# Mutating a minibinder against a DUF7079 family protein

Target, a DUF7079 family protein from Thiomonas sp. FB-6: MGTALSDERREDVWEALSDAFIDNEVHYEFIARRIVGVPVAELKEIFFTEVAPYCGQNLLTVIPPIWAGFDRQRLVENIRAMQARGRRCLLARWRMRCSMAFCRIHFRGIWARIEAELGKKMAAPYAEHSPDG

Starting binder: NDFIFIAVRILRDGGPDAEFFYFIMQALIDNVERLGLENDPEVVALMEELFPLFEKMYESSDPDFERRRRRRRRRRRR

Folding the sequences together gives this model.
Amino acid sequence: MGTALSDERREDVWEALSDAFIDNEVHYEFIARRIVGVPVAELKEIFFTEVAPYCGQNLLTVIPPIWAGFDRQRLVENIRAMQARGRRCLLARWRMRCSMAFCRIHFRGIWARIEAELGKKMAAPYAEHSPDG
Amino acid sequence: NDFIFIAVRILRDGGPDAEFFYFIMQALIDNVERLGLENDPEVVALMEELFPLFEKMYESSDPDFERRRRRRRRRRRR
């Protein structure tokens, strides 16, 4: 069971989940397809505590600058920077805790749509062995 | 200091939405940093009081949030 995600797999998950925060039509089934195989409870935690605190800001601006997709390198760099700040001091931990609470409230519906698509894929009988890719 | 007391009063009374609460919480944290009060026991106690209030908002949030959003975007109910 791949309970400890490699750095590359975690970054793939970040990138997939980030698509939920573009200022355009979101294809939740495509997001779910890219993250199948990771336990749903783990994906939920990654969504609310790692991705949404950074990516959610896009949807809160008056004119969201990201409509086609988040740049992977910038996405990874900014998520890691936020995590590193949270380890540094009490103020940064307060800011992250505040952000996570907000995200759990505000983006709950977006997560529910991703979770629903994951459930469909797990319920499909005789889904062909998912090809790598 | 006066901003901190005002912010705490606003948050204790509860905001109608998470964006407002989030904005005030962030501003409060910024002012605690500016004044160097992050190690003041009274300030720490105030923050420990406020975080559960904020986090409780998502426990009491309408589980049908997405359904209500769709209704506002679609035509009114017949």

All structures and binding outcomes here are computed predictions, and none comes from an assay.

## Variant 1: V44->W, Y58->Q, P63->Q

Q: How do these binder mutations alter recognition of the target?

A: Predicted recognition is essentially unchanged, so the starting design remains the reference, the best so far on which each variant is built. Binder W44 keeps target W94 and adds target L90, while Q58 loses target A101. Q63 gives up a faint contact with target R108, which binder F65 now meets. Gains and losses may cancel.

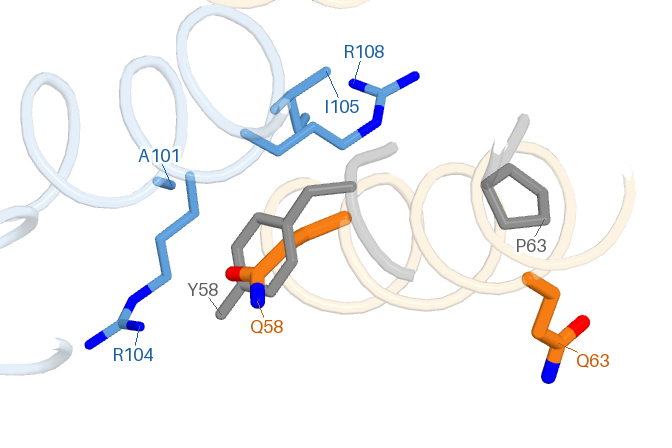
Y58->Q and P63->Q, with old side chains gray, new ones orange, and target A101, R104, I105 and R108 blue. These views use one predicted model apiece and draw its polar contacts as dashes; the description keeps to bonds found in a majority of the models.

## Variant 2: F54->Y, R70->G

Q: Is binding gained or reduced with this pair?

A: Neither; predicted binding stays similar. Binder Y54 hydrogen-bonds to the backbone of target C98 but loses target F102 and I105, possibly an even trade. G70 removes a positive charge near target R113, without evident net benefit.

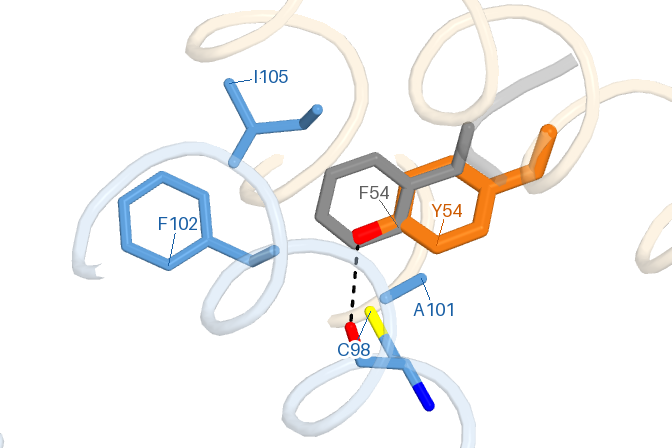
F54->Y beside target C98, A101, F102 and I105.

## Variant 3: I29->F, F51->W, E55->D

Q: Predict the consequence of these mutations for target engagement.

A: Probably no change in modelled engagement. Binder F29 reaches further, adding target L91 and C98, but W51 loses that cysteine. D55 preserves the salt bridge to target R97, suggesting that a shorter acid suffices.

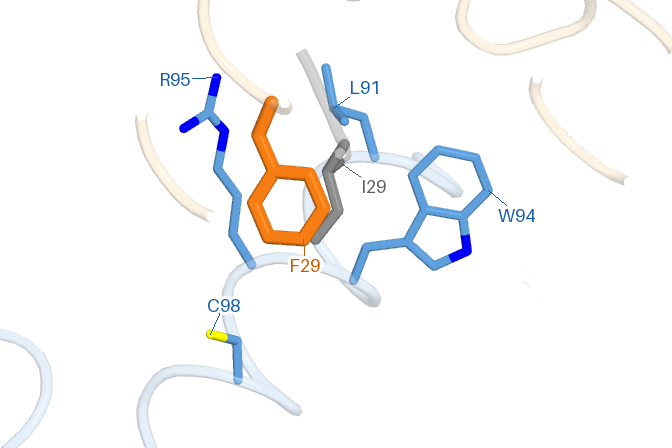
I29->F among target L91, W94, R95 and C98.

## Variant 4: E33->Y, F51->Y

Q: Could these tyrosines give the binder a tighter hold?

A: No, the predicted hold is much looser, and the binder cannot be reliably placed. In the reference, binder E33 pairs with target R95, and F51 lies against target W94, R97 and C98. Losing the charge or burying a hydroxyl could be responsible.

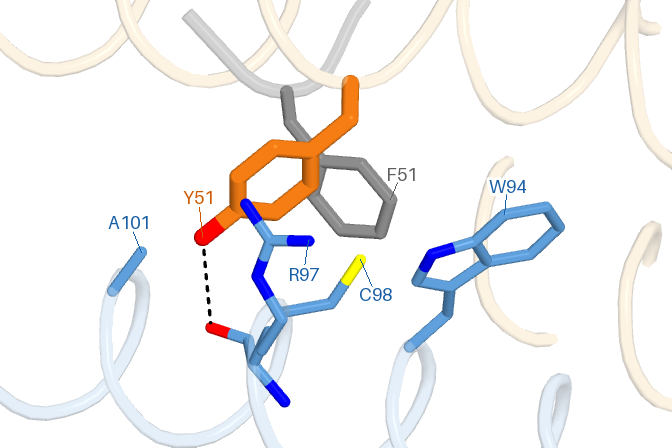
F51->Y near target W94, R97, C98 and A101.

## Variant 5: F54->Y, Y58->R, F65->E

Q: How does this trio alter the way the binder recognises the target?

A: Computed recognition stays about level. Binder Y54 loses target I105, R58 loses target A101 and brings like charge near target R104, and E65 drops a marginal contact with target R108. The contacts do not explain why this costs so little.

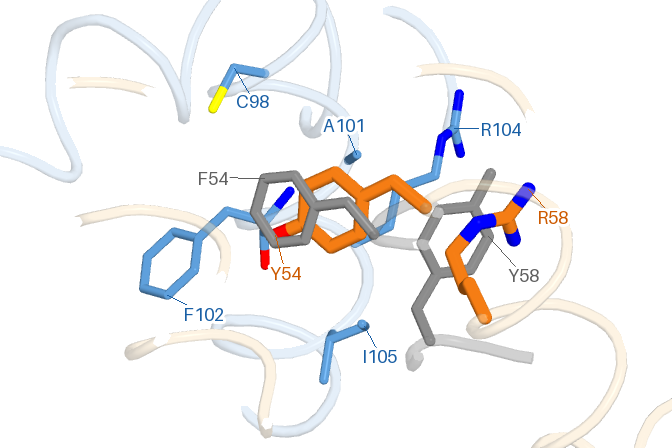
F54->Y and Y58->R with target C98, A101, F102, R104 and I105.

## Variant 6: V32->A, M57->L, R70->I

Q: Is binding gained or reduced here?

A: Greatly reduced, in the prediction, with no dependable bound arrangement. Binder V32 only grazes target L91 and W94 in the reference, M57 grazes target I105, and R70 sits near the like-charged target R113. Such slight contacts leave the loss unexplained.

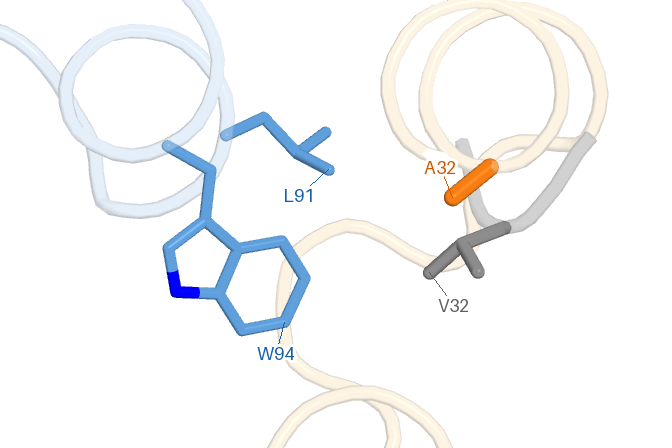
V32->A overlaid on the reference pose, with target L91 and W94.

## Variant 7: V32->M, D62->W, F65->L

Q: Predict what this combination does to engagement.

A: Probably much weaker engagement, according to the model. Binder M32 settles against target W94, but replacing D62 and F65 removes a backbone hydrogen bond and a light touch, both with target R108. The binder moves, and its A18 leaves target I105. These losses may outweigh the methionine's contact.

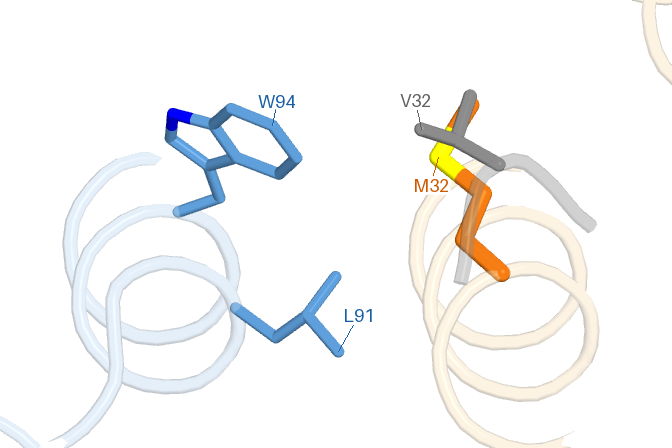
V32->M beside target L91 and W94.

## Variant 8: M47->L, F51->A, F65->L

Q: Could these mutations tighten the binder's hold?

A: No, a far looser hold is expected, and no trustworthy complex emerges. Binder M47 and F51 both cover target W94 in the reference. Alanine plausibly leaves a hydrophobic gap there, though either leucine could contribute.

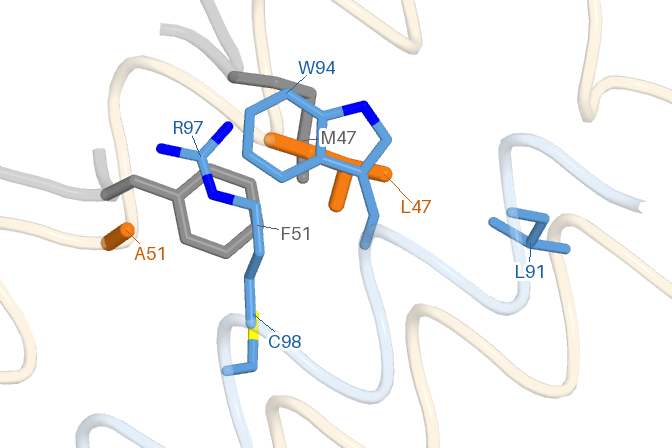
F51->A and M47->L with target L91, W94, R97 and C98.

## Variant 9: E19->A, E33->R, E55->F

Q: How does replacing these glutamates alter recognition?

A: Predicted recognition worsens sharply, leaving the binder's placement uncertain. In the reference, binder E19 rests against target F102, while E33 and E55 pair with target R95 and R97, respectively. Removing those acids, and facing arginine with arginine, probably suits this basic surface poorly.

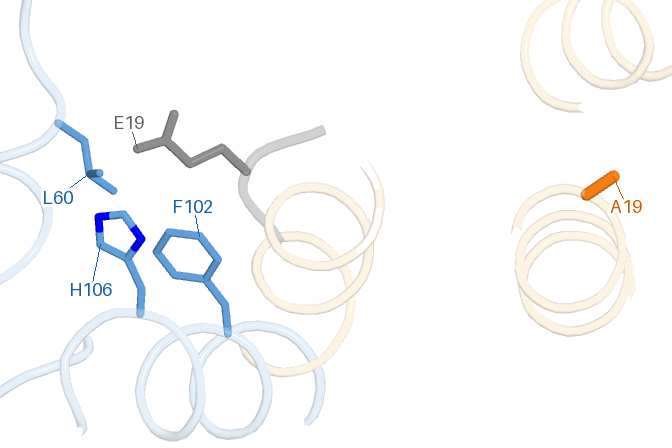
E19->A overlaid on the reference pose, with target L60, F102 and H106.

## Variant 10: E19->Q, E33->D, Y58->F

Q: Is binding gained or reduced with these substitutions?

A: Neither; computed binding is about the same. Binder Q19 releases target F102, F58 picks it up in place of target R104, and D33 still pairs with target R95. The binder repositions, its E48 engaging target W94 and R97, perhaps offsetting contacts lost by binder A18 and M25.

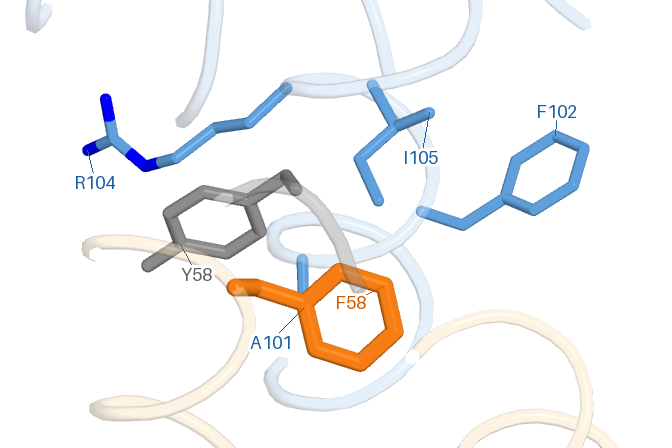
Y58->F among target A101, F102, R104 and I105.

## Variant 11: I29->L, F51->L, E59->R

Q: Predict the consequence of this set for engagement.

A: Probably stronger engagement; on that prediction, this becomes the reference. Binder L29 adds target L91, L51 retains the phenylalanine's partners, and R59 newly meets target R108 despite their like charges. The binder resettles, its V43 reaching target W94 and its E48 pairing with target R97, though E38 and Y58 shed contacts. Leucine may fit this helix better, but no mutation is isolated.

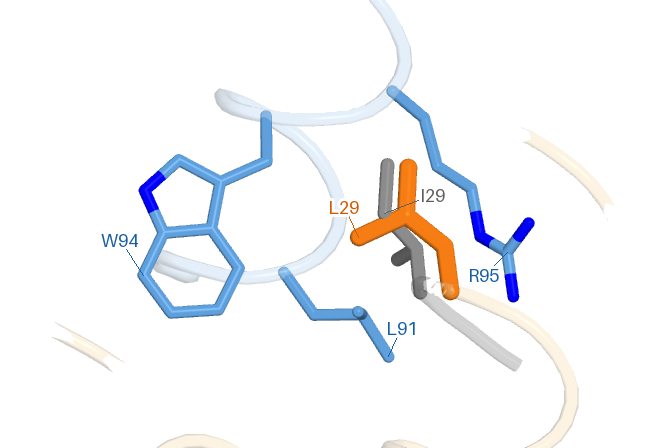
I29->L beside target L91, W94 and R95.

## Variant 12: D30->L, F65->L, R76->H

Q: Could this trio give a tighter hold on the target?

A: No, the modelled hold is much looser. Binder L30 cannot keep the salt bridge to target R95. In the new reference, binder F65 nestles among target L59, H106, F107 and I110, and R76 engages target D23 and W67. The binder moves and neither replacement keeps those partners, so any of the three could matter.

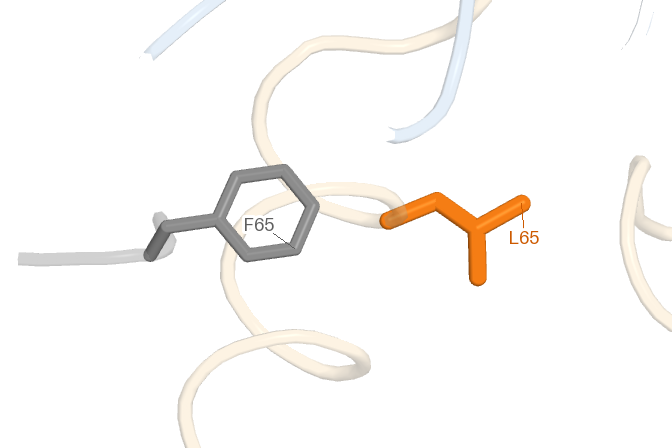
F65->L, with the reference binder overlaid on the new pose and no target residue near enough to draw.

## Variant 13: E33->D, M47->W, R59->S

Q: How do these mutations alter target recognition?

A: Recognition is predicted to worsen greatly. Binder D33 loses the salt bridge to target R95, W47 still meets target W94, and S59 only brushes target I105 and R108. Aspartate keeps that bridge in variant 10, so its shorter reach may matter only in some settings.

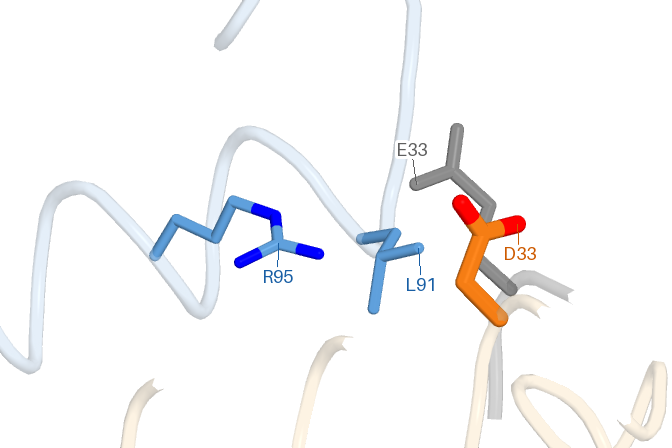
E33->D beside target L91 and R95.

## Variant 14: V44->R, P52->A

Q: Is binding gained or reduced with these two mutations?

A: Gained, by prediction, and both carry into the reference. Binder R44 extends to target L90 while keeping target W94, and binder E19 gains a hydrogen bond to target H106, though a few contacts lapse elsewhere. A52, like the proline, only skims target R97 but may steady the binder's helix. Tryptophan reaches the same residues as R44 in variant 1 without net gain, so reach alone seems insufficient.

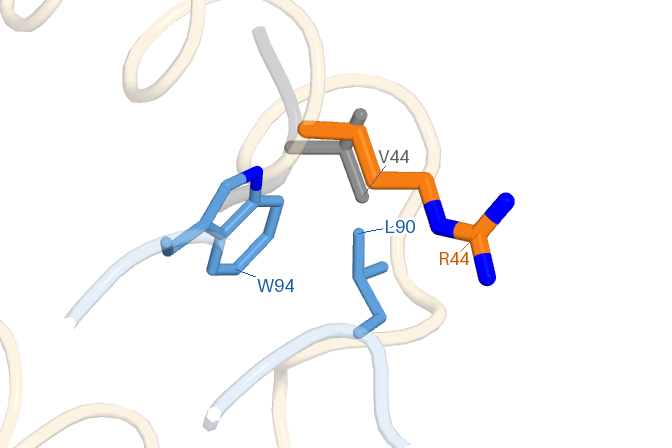
V44->R beside target L90 and W94.

## Variant 15: E48->D, Y58->A, R71->P

Q: Predict how engagement responds to these mutations.

A: Probably stronger engagement in the model, making this the reference. Binder D48 keeps the salt bridge to target R97 but loses a hydrogen bond to target W94. A58 adds target A101 while retaining target R104 and I105, perhaps letting the helices sit closer. Binder position 71 has no lasting contact before or after, and individual contributions remain unresolved.

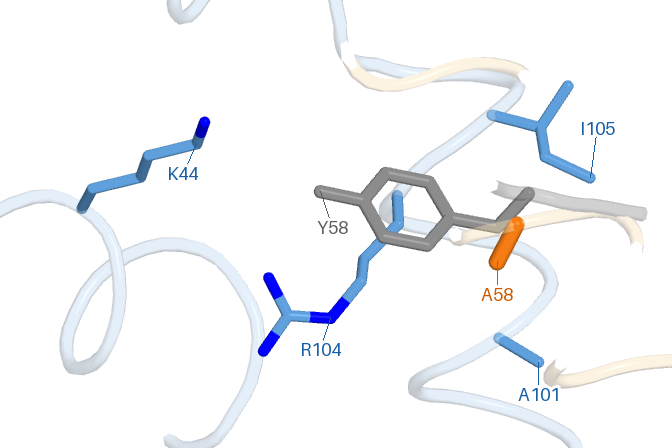
Y58->A with target K44, A101, R104 and I105.

## Variant 16: M47->W, D48->Y, E55->Y

Q: Could these aromatics give the binder a tighter hold?

A: No, the predicted hold is far looser, with no credible docking arrangement. Binder D48 and E55 both pair with target R97 in the reference, and tyrosine cannot supply their charge. W47 might also crowd target W94.

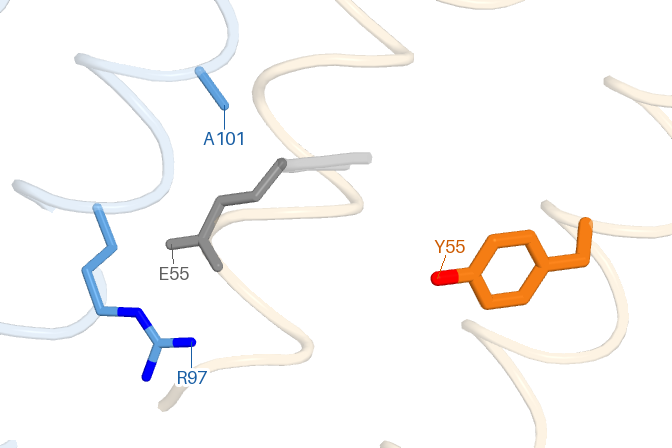
E55->Y overlaid on the reference pose, with target R97 and A101.

## The resulting design

Variant 15 is best overall, with far better predicted binding than the start. It carries I29->L, V44->R, E48->D, F51->L, P52->A, Y58->A, E59->R and R71->P.

Final binder: NDFIFIAVRILRDGGPDAEFFYFIMQALLDNVERLGLENDPEVRALMDELLALFEKMARSSDPDFERRRRPRRRRRRR

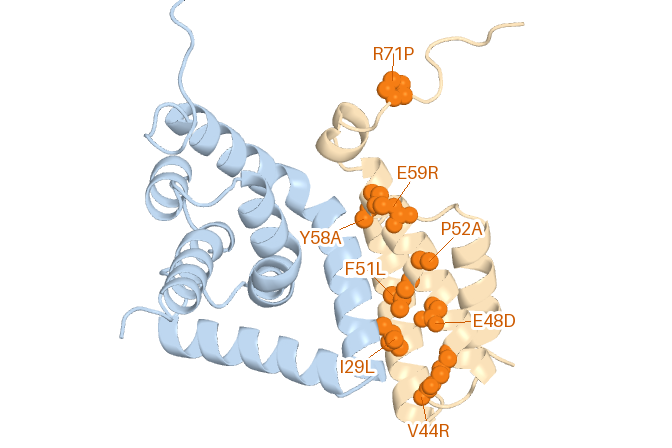
The final complex, with the target pale blue, the binder pale orange and mutated side chains as orange spheres.

## What this target wants

The predictions favor nonpolar cover along the target's helical stretch from L90 to I105. Binder L29, M47, L51 and the long side chain of R44 surround target W94. Binder Y22, M25 and F54 together cover target C98 and F102, while small A18 and A58 meet target I105.

They also favor acids facing the target's positive charges: binder D30 and E33 for target R95, binder D48 and E55 for target R97, and binder D62 and D64 for target K44.

They disfavor removing the acids facing those arginines, shrinking binder position 51 to alanine, and replacing binder V32 or M47. Because every variant combines mutations, these position-by-position preferences remain inferences.